# Designing a nanobody against an FeS cluster biogenesis protein

The target was an FeS cluster biogenesis domain-containing protein from Thermoactinomycetaceae, possibly a single domain of it.

Target sequence: MEIQVTGPAAKALRSKQGSETVAWRLAAVHAGCGCGEDLLFEMERDHPRPDDVWLKAEGIPFLIDPHSRSYLDRKLVVDYCEERGTFTLKSDSQIYRSHIRL

Starting nanobody (VHH), numbered sequentially along the chain: EVQLVESGGGLVQAGGSLGLSCSASGLIGPILEAGWYRQAPGKQREFVARINNGGTTAYADTVKGRFTISRDNAKNTVYLQMNSLKPEDTAVYYCSSIDDDFDFYWGQGTLVTVSS

Computed backbone of the complex, before any changes:
Amino acid sequence: MEIQVTGPAAKALRSKQGSETVAWRLAAVHAGCGCGEDLLFEMERDHPRPDDVWLKAEGIPFLIDPHSRSYLDRKLVVDYCEERGTFTLKSDSQIYRSHIRL
Amino acid sequence: EVQLVESGGGLVQAGGSLGLSCSASGLIGPILEAGWYRQAPGKQREFVARINNGGTTAYADTVKGRFTISRDNAKNTVYLQMNSLKPEDTAVYYCSSIDDDFDFYWGQGTLVTVSS
């Protein structure tokens, strides 16, 4: 599994890194409606958990747990729209989540 | 090459104490965060404790008040003092480190056995 971080995204992530920021977790979470098939993809600050995939791109560390990995393609892209101030998590074939505000 | 080596594991009676250490070699920069994890037979590996470069700590609920993580930056060594040990604390204990380049390292583990 690999991750690409675009130049604008790398700049934006570094500017949002606080003193407590260790890594960025990419997670698939179920929506709280109880429907069971609704997934949201999130990007949030976290610390390593057992069995995480640890990835680094542009000097920025990412964590993916085994559950979330099952929903993600092998090649991921984190992009950033400077005009909107938001991130997009995607692959070559699909967008997992757009308009992420950190 | 960065290597983390745990030491201090062994057999101890319930209610006893044991100190673990984790020595890092080959690190070029300082340790940003260090941690301890453990894996009991037949269970998933679980978080035990972490400490950052500013000395801020966090503990798993199951060990709060009994275990203390500390670090010696001059020696690149991380410690876990384990007091009031219970048979449930029996596990292989692994140390971890994140350097200032955000590279993550594991140790090979040290066995702690707590007998009743």

All structures and binding outcomes here are predictions from modeled complexes, and none was measured.

## Variant 1

Changing the starting nanobody by R50D, F102Y, D103S and F104R was predicted to diminish binding sharply. In that parent, CDR2 Arg50 hydrogen-bonded to target His47. In CDR3, Phe102 lay against target Gln17 and Pro61, Asp103 formed a salt bridge with target Lys56, and Phe104 covered target Pro48 and Trp54. The variant could not be placed reliably, so its own contacts were unknown. The parent was kept.

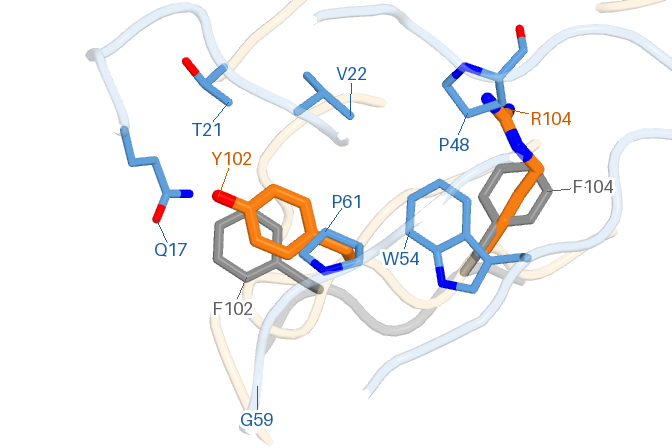
F102Y and F104R overlaid on the parent's pose, with old side chains gray, new ones orange and target residues, including Gln17, Pro48, Trp54 and Pro61, blue. Only one of the repeated predictions is pictured each time, with dashes for its possible hydrogen bonds; the text counts only contacts that most of the models share.

## Variant 2

E33R, D101Y, F102K and F104R were also predicted to diminish binding greatly. CDR1 Glu33 had hydrogen-bonded to target His47, and the backbone of CDR3 Asp101 to target Lys56. No dependable complex emerged. Trading both CDR3 phenylalanines for positive side chains plausibly left the target's nonpolar rings without suitable partners.

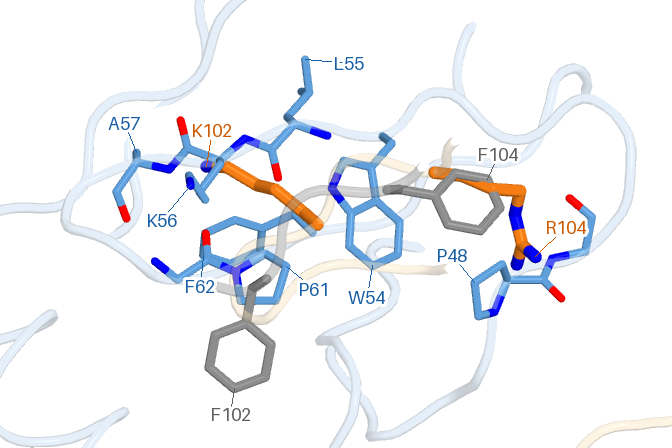
F102K and F104R overlaid on the parent's pose, near target Pro48, Trp54, Lys56 and Pro61.

## Variant 3

With F102M and F104Y, predicted binding was strongly diminished and the pose became uncertain. Methionine is hydrophobic but lacks a flat ring to set against target Pro61, while tyrosine adds a polar hydroxyl at the position facing target Pro48 and Trp54. Either mild-looking change could have been responsible.

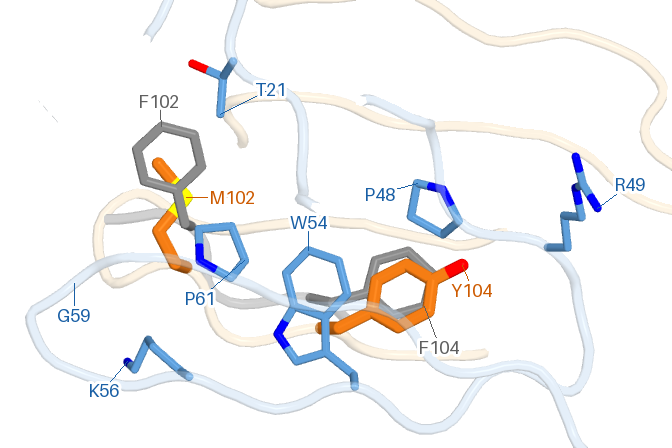
F102M and F104Y with target Pro48, Trp54 and Pro61.

## Variant 4

N52T, N53P, G54T and F104L were predicted to boost binding greatly. CDR2 residues 52 to 54 had hardly engaged the target. Now Thr52 and Thr54 both hydrogen-bonded to and rested against Glu20 in a target loop, while Pro53 grazed target Ser19 and Glu20. Threonine's hydroxyl is a good donor for a carboxylate, and proline may have stiffened the turn.

In CDR3, Leu104 preserved the contacts with target Pro48 and Trp54, and Ile98 additionally reached target Val22. The credit could not be divided among the changes, and all four passed into the new parent.

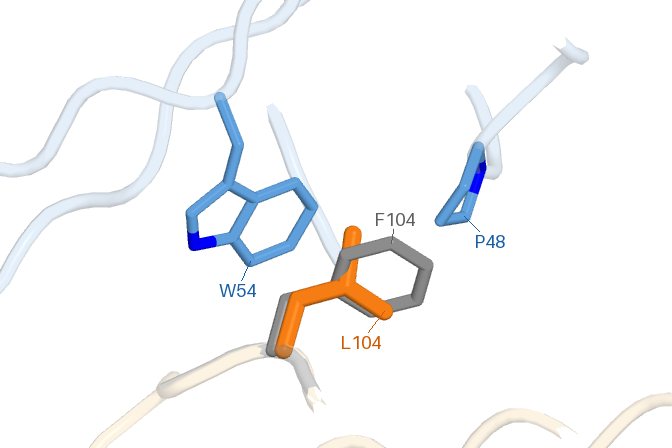
F104L beside target Pro48 and Trp54.

## Variant 5

The pair T54R and D103F was predicted to diminish binding substantially. Binder Arg54 replaced threonine's hydrogen bond to target Glu20 with a salt bridge. Binder Phe103 leaned on target Lys56 but could not pair with its charge as aspartate had. A salt bridge gained in one place evidently did not offset the overall cost.

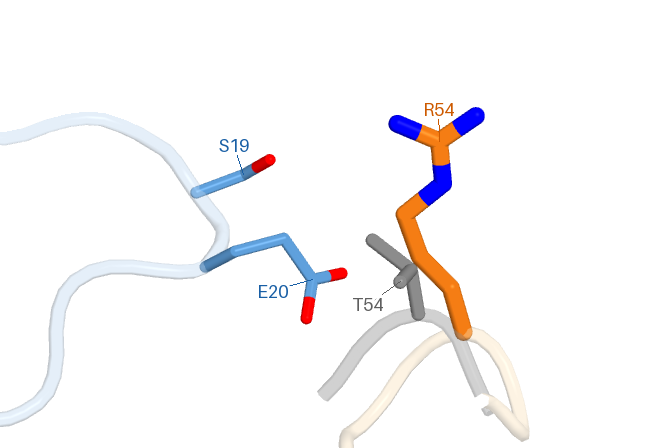
T54R beside target Ser19 and Glu20.

## Variant 6

A large drop in predicted binding followed R50K, T52M, D101Y and D103K, and the model found no convincing arrangement. Binder Met52 lacked the hydroxyl that had bonded to target Glu20. Binder Lys103 put a positive charge where aspartate had paired with target Lys56, probably turning attraction into repulsion.

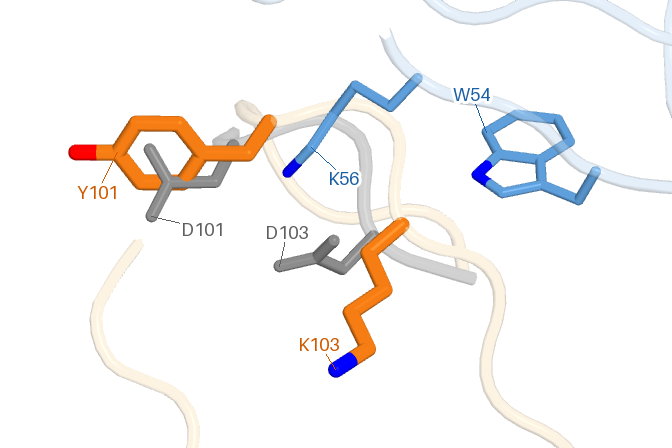
D103K and D101Y overlaid on the parent's pose, with target Trp54 and Lys56.

## Variant 7

I98V and L104Q, both in CDR3, were predicted to diminish binding markedly. Ile98 had spanned target Val22, Pro48 and Trp54, but the shorter valine reached only Trp54. Gln104 retained leucine's contacts and even added a hydrogen bond to that tryptophan. Elsewhere, binder Phe102 lost its backbone hydrogen bond to the same residue, and binder Thr54 no longer sat snugly against target Glu20. This patch seemed to need hydrophobic filling more than another polar bond.

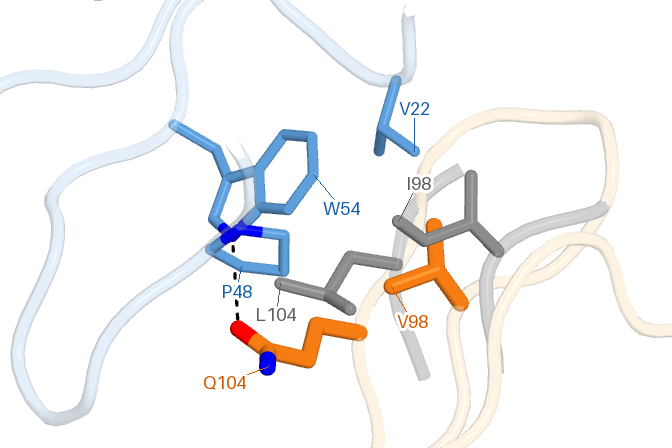
I98V and L104Q with target Val22, Pro48 and Trp54.

## Variant 8

Predicted binding was heavily diminished by I98S and D103Y, with no trustworthy pose. Serine is small and polar, an unlikely substitute for isoleucine against target Val22, Pro48 and Trp54. Tyrosine also removed the negative charge facing target Lys56.

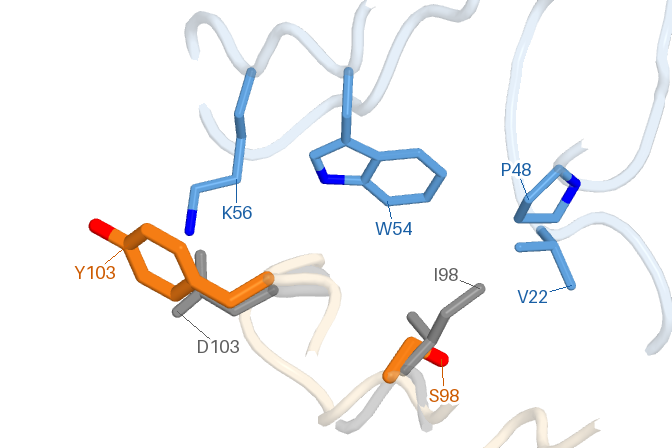
I98S and D103Y overlaid on the parent's pose, near target Val22, Pro48, Trp54 and Lys56.

## Variant 9

A58N and F102Y were predicted to boost binding. Binder Tyr102 kept phenylalanine's contact with target Pro61 and its backbone hydrogen bond to target Trp54, while adding contact with target Val22 and a hydrogen bond to target Gln17. In CDR2, Pro53 settled against target Glu20 and Thr54 against target Ser19.

Binder position 58 had no lasting contact before or after, so tyrosine was the likelier contributor, though it was not tested alone. Its presence in variant 1 showed how companion changes can obscure a potentially useful one. Both changes were carried into the new parent.

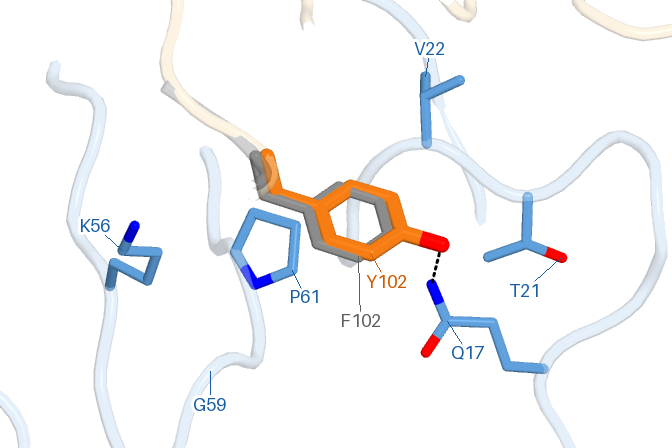
F102Y with target Gln17, Val22 and Pro61.

## Variant 10

Together, E33L, T52M, T54V and Y102L were predicted to diminish binding severely, leaving the complex ill-defined. Each replaced a hydrogen-bonding side chain with a nonpolar one. Target His47, Glu20 and Gln17 thus lost their polar partners, which added hydrophobicity probably could not replace.

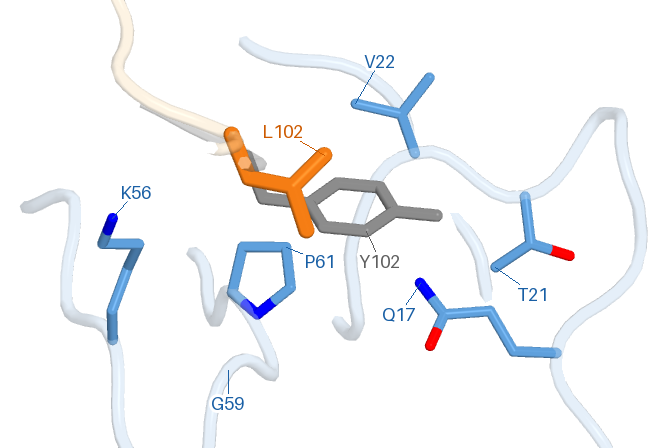
Y102L near target Gln17, Val22 and Pro61.

## Variant 11

Y102A with L104Y greatly diminished predicted binding. Binder Ala102 kept the backbone bond to target Trp54 and touched target Lys56 and Pro61, but no longer reached Gln17 or Val22. Binder Tyr104 still met target Pro48 and Trp54. Farther away, framework Arg45 lost target Pro50, and CDR2 Pro53 lost target Glu20 and Val22, suggesting that the wider fit had loosened.

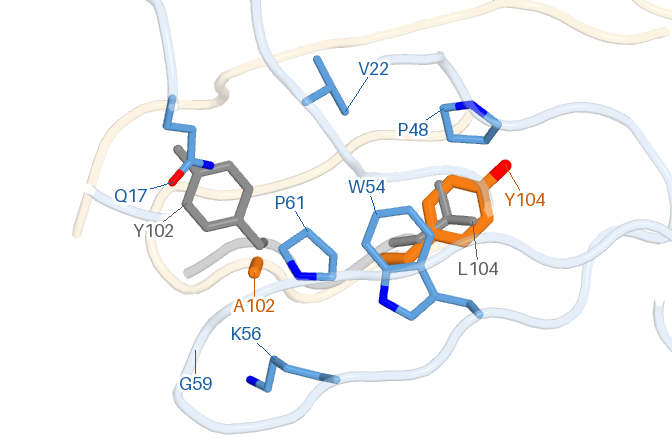
Y102A and L104Y with target Gln17, Val22, Pro48, Trp54 and Pro61.

## Variant 12

The combination T54D, T56S, I98V and L104Q was predicted to diminish binding steeply, and its placement was unresolved. It repeated the CDR3 changes of variant 7 and put a negative aspartate where binder Thr54 had bonded to negative target Glu20. Binder Thr56 had only brushed that glutamate, so its change was a less obvious suspect.

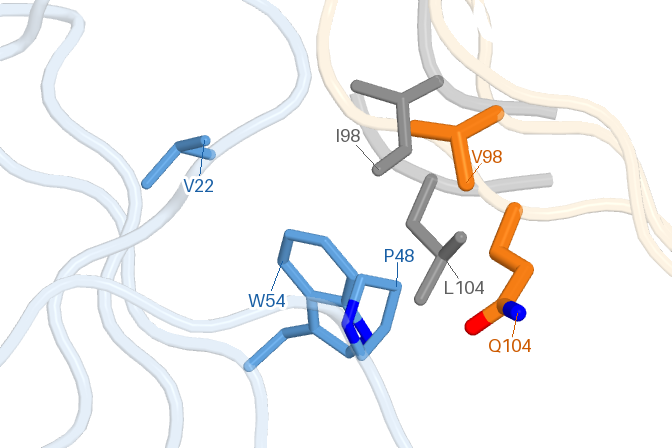
I98V and L104Q near target Val22, Pro48 and Trp54.

## Variant 13

P53S and T54G, both in CDR2, were predicted to diminish binding considerably. Pro53 had rested against target Glu20 and Val22, whereas serine held no stable contact. Glycine gave up threonine's hydrogen bond to Glu20 and its contact with target Ser19, and only skimmed the glutamate. With the rest of the parent intact, this pair supported a real role for the CDR2 turn in the modeled interface.

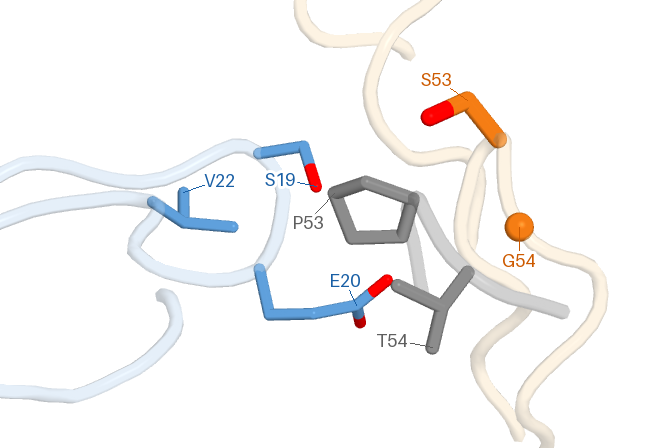
T54G and P53S with target Ser19, Glu20 and Val22.

## Variant 14

For T52F, P53A, T54E and I98L, the prediction was much diminished binding, without a credible binding mode. Both CDR2 hydroxyls serving target Glu20 were gone, and a like charge was introduced beside it. Whether leucine could have filled isoleucine's place against target Val22, Pro48 and Trp54 remained open.

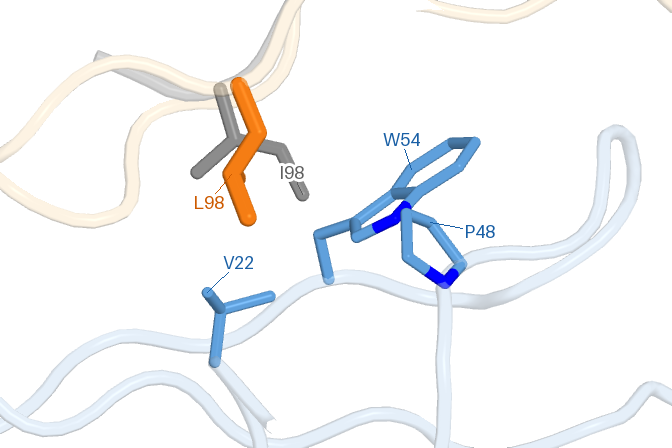
I98L near target Val22, Pro48 and Trp54.

## Variant 15

E33L, R50Q, T52V and Y102W were predicted to diminish binding strongly, and no settled pose resulted. The first two altered the binder side chains that met target His47. Valine mimicked threonine's shape but could not hydrogen-bond to target Glu20. Tryptophan remained aromatic, yet was bulkier and lacked the tyrosine hydroxyl available to target Gln17.

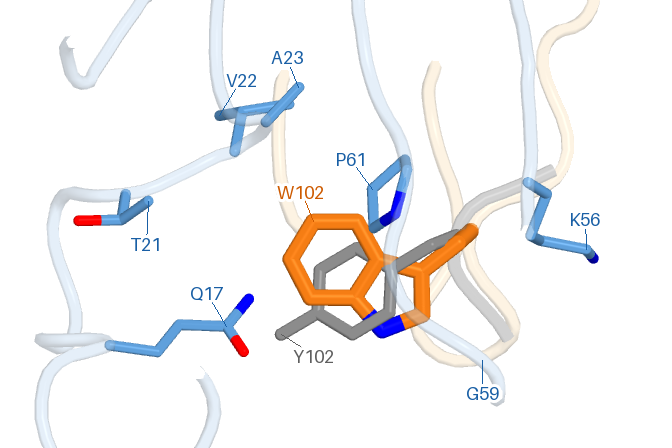
Y102W near target Gln17, Val22 and Pro61.

## Variant 16

T52P and D101A were predicted to diminish binding, though less drastically. Binder Pro52 lost the hydrogen bond to target Glu20, and neighboring Pro53 also came away from it. Binder Ala101 kept the bond to target Lys56, which used the backbone and needed no particular side chain. The contacts therefore pointed toward position 52, although losing aspartate's charge might also have mattered.

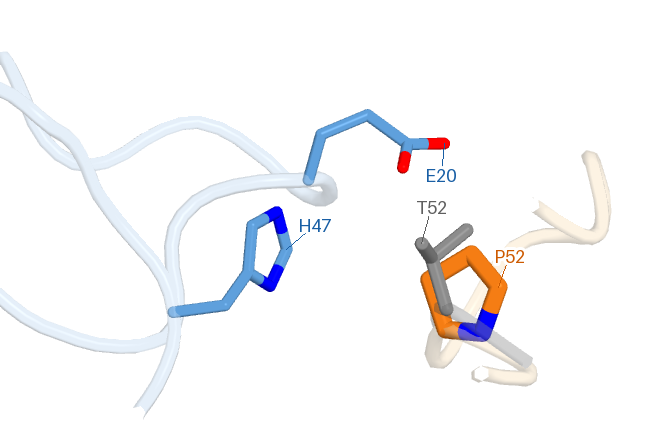
T52P with target Glu20 and His47.

## Variant 17

Binding was predicted to be far diminished with R50F, T54R, D103G and L104I. The complex was too uncertain to read contacts from. As in variant 5, arginine replaced binder Thr54 and the acidic partner of target Lys56 disappeared. Those changes prevented a separate judgment of phenylalanine near target His47 or isoleucine near target Trp54.

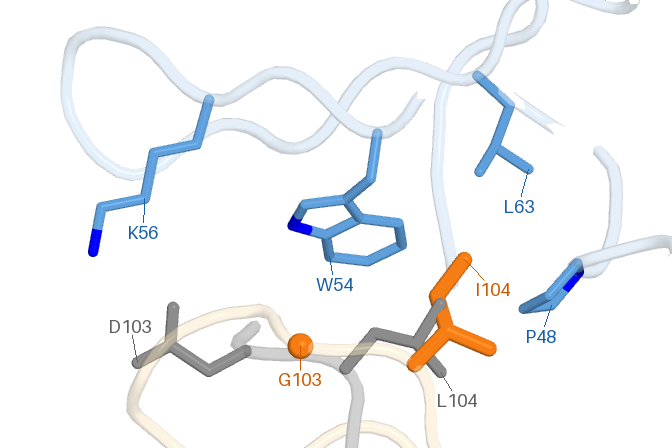
L104I and D103G near target Pro48, Trp54 and Lys56.

## Variant 18

R50P and D103S brought a steep predicted decline in binding, and no reliable orientation was found. Binder Arg50 had lain against target His47. Proline has far less reach and may have distorted the strand entering CDR2, while serine could not sustain the salt bridge to target Lys56.

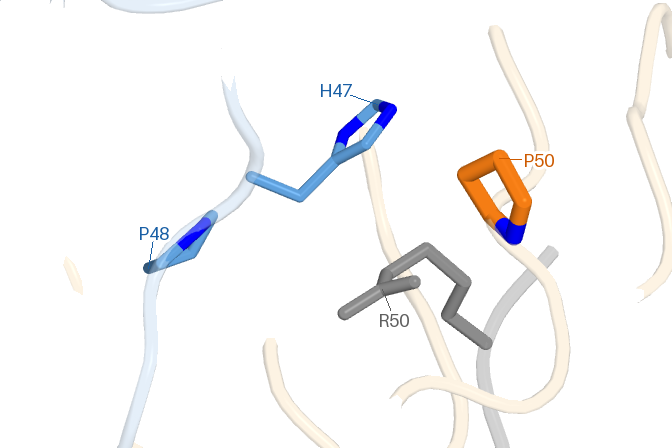
R50P near target His47 and Pro48.

## Variant 19

R50N, D101Y, Y102Q and D103L were predicted to diminish binding sharply, with the pose left in doubt. The binder side chain facing target His47 was shortened, the ring against target Val22 and Pro61 was removed, and both acidic residues near target Lys56 became neutral. Any of these could have contributed.

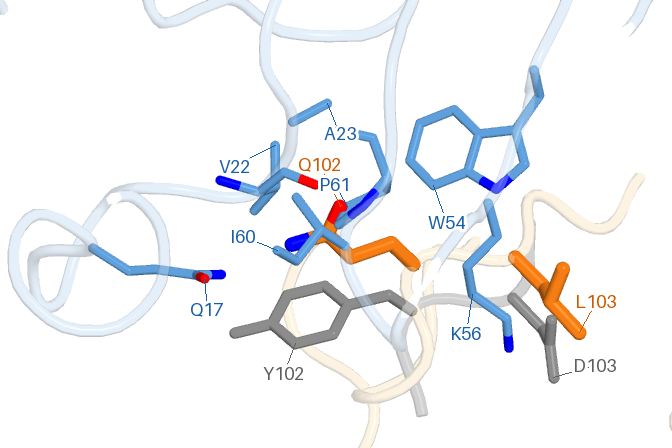
Y102Q and D103L overlaid on the parent's pose, near target Gln17, Val22, Lys56 and Pro61.

## What the target wants from a binder

The best design was variant 9, carrying N52T, N53P, G54T, A58N, F102Y and F104L. Its interface was modeled with confidence, and its predicted binding was greatly boosted over the start.

Final sequence: EVQLVESGGGLVQAGGSLGLSCSASGLIGPILEAGWYRQAPGKQREFVARITPTGTTNYADTVKGRFTISRDNAKNTVYLQMNSLKPEDTAVYYCSSIDDDYDLYWGQGTLVTVSS

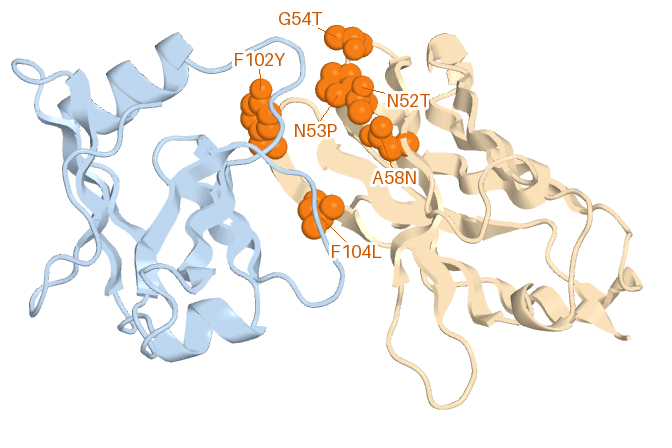
The final complex, with the target pale blue, the binder pale orange and side chains that differ from the start as orange spheres.

No change was tested alone, so preferences at individual positions remain inferences. In CDR3, the predictions favored hydrophobic Ile98 and Leu104 over target Pro48 and Trp54, with the isoleucine also reaching target Val22. They favored tyrosine at 102, offering a ring to target Val22 and Pro61 and a hydrogen bond to target Gln17, and acidic Asp103 opposite target Lys56. The backbones of binder residues 101 and 102 bonded to Lys56 and Trp54 on the target's strand.

In CDR2, the predictions favored Thr52, Pro53 and Thr54, a compact turn presenting hydroxyls to target Glu20. Binder Glu33 and Arg50 were best retained beside target His47. Framework Tyr37 and Arg45 met target Pro50, with the tyrosine also bonding to the backbone of target Pro48, but neither was varied.

The predictions disfavored designs that shrank binder position 98, made 104 polar, removed the ring at 102 or the acid at 103, or replaced the threonines facing target Glu20. An extra hydrogen bond or salt bridge did not rescue designs that gave up these features.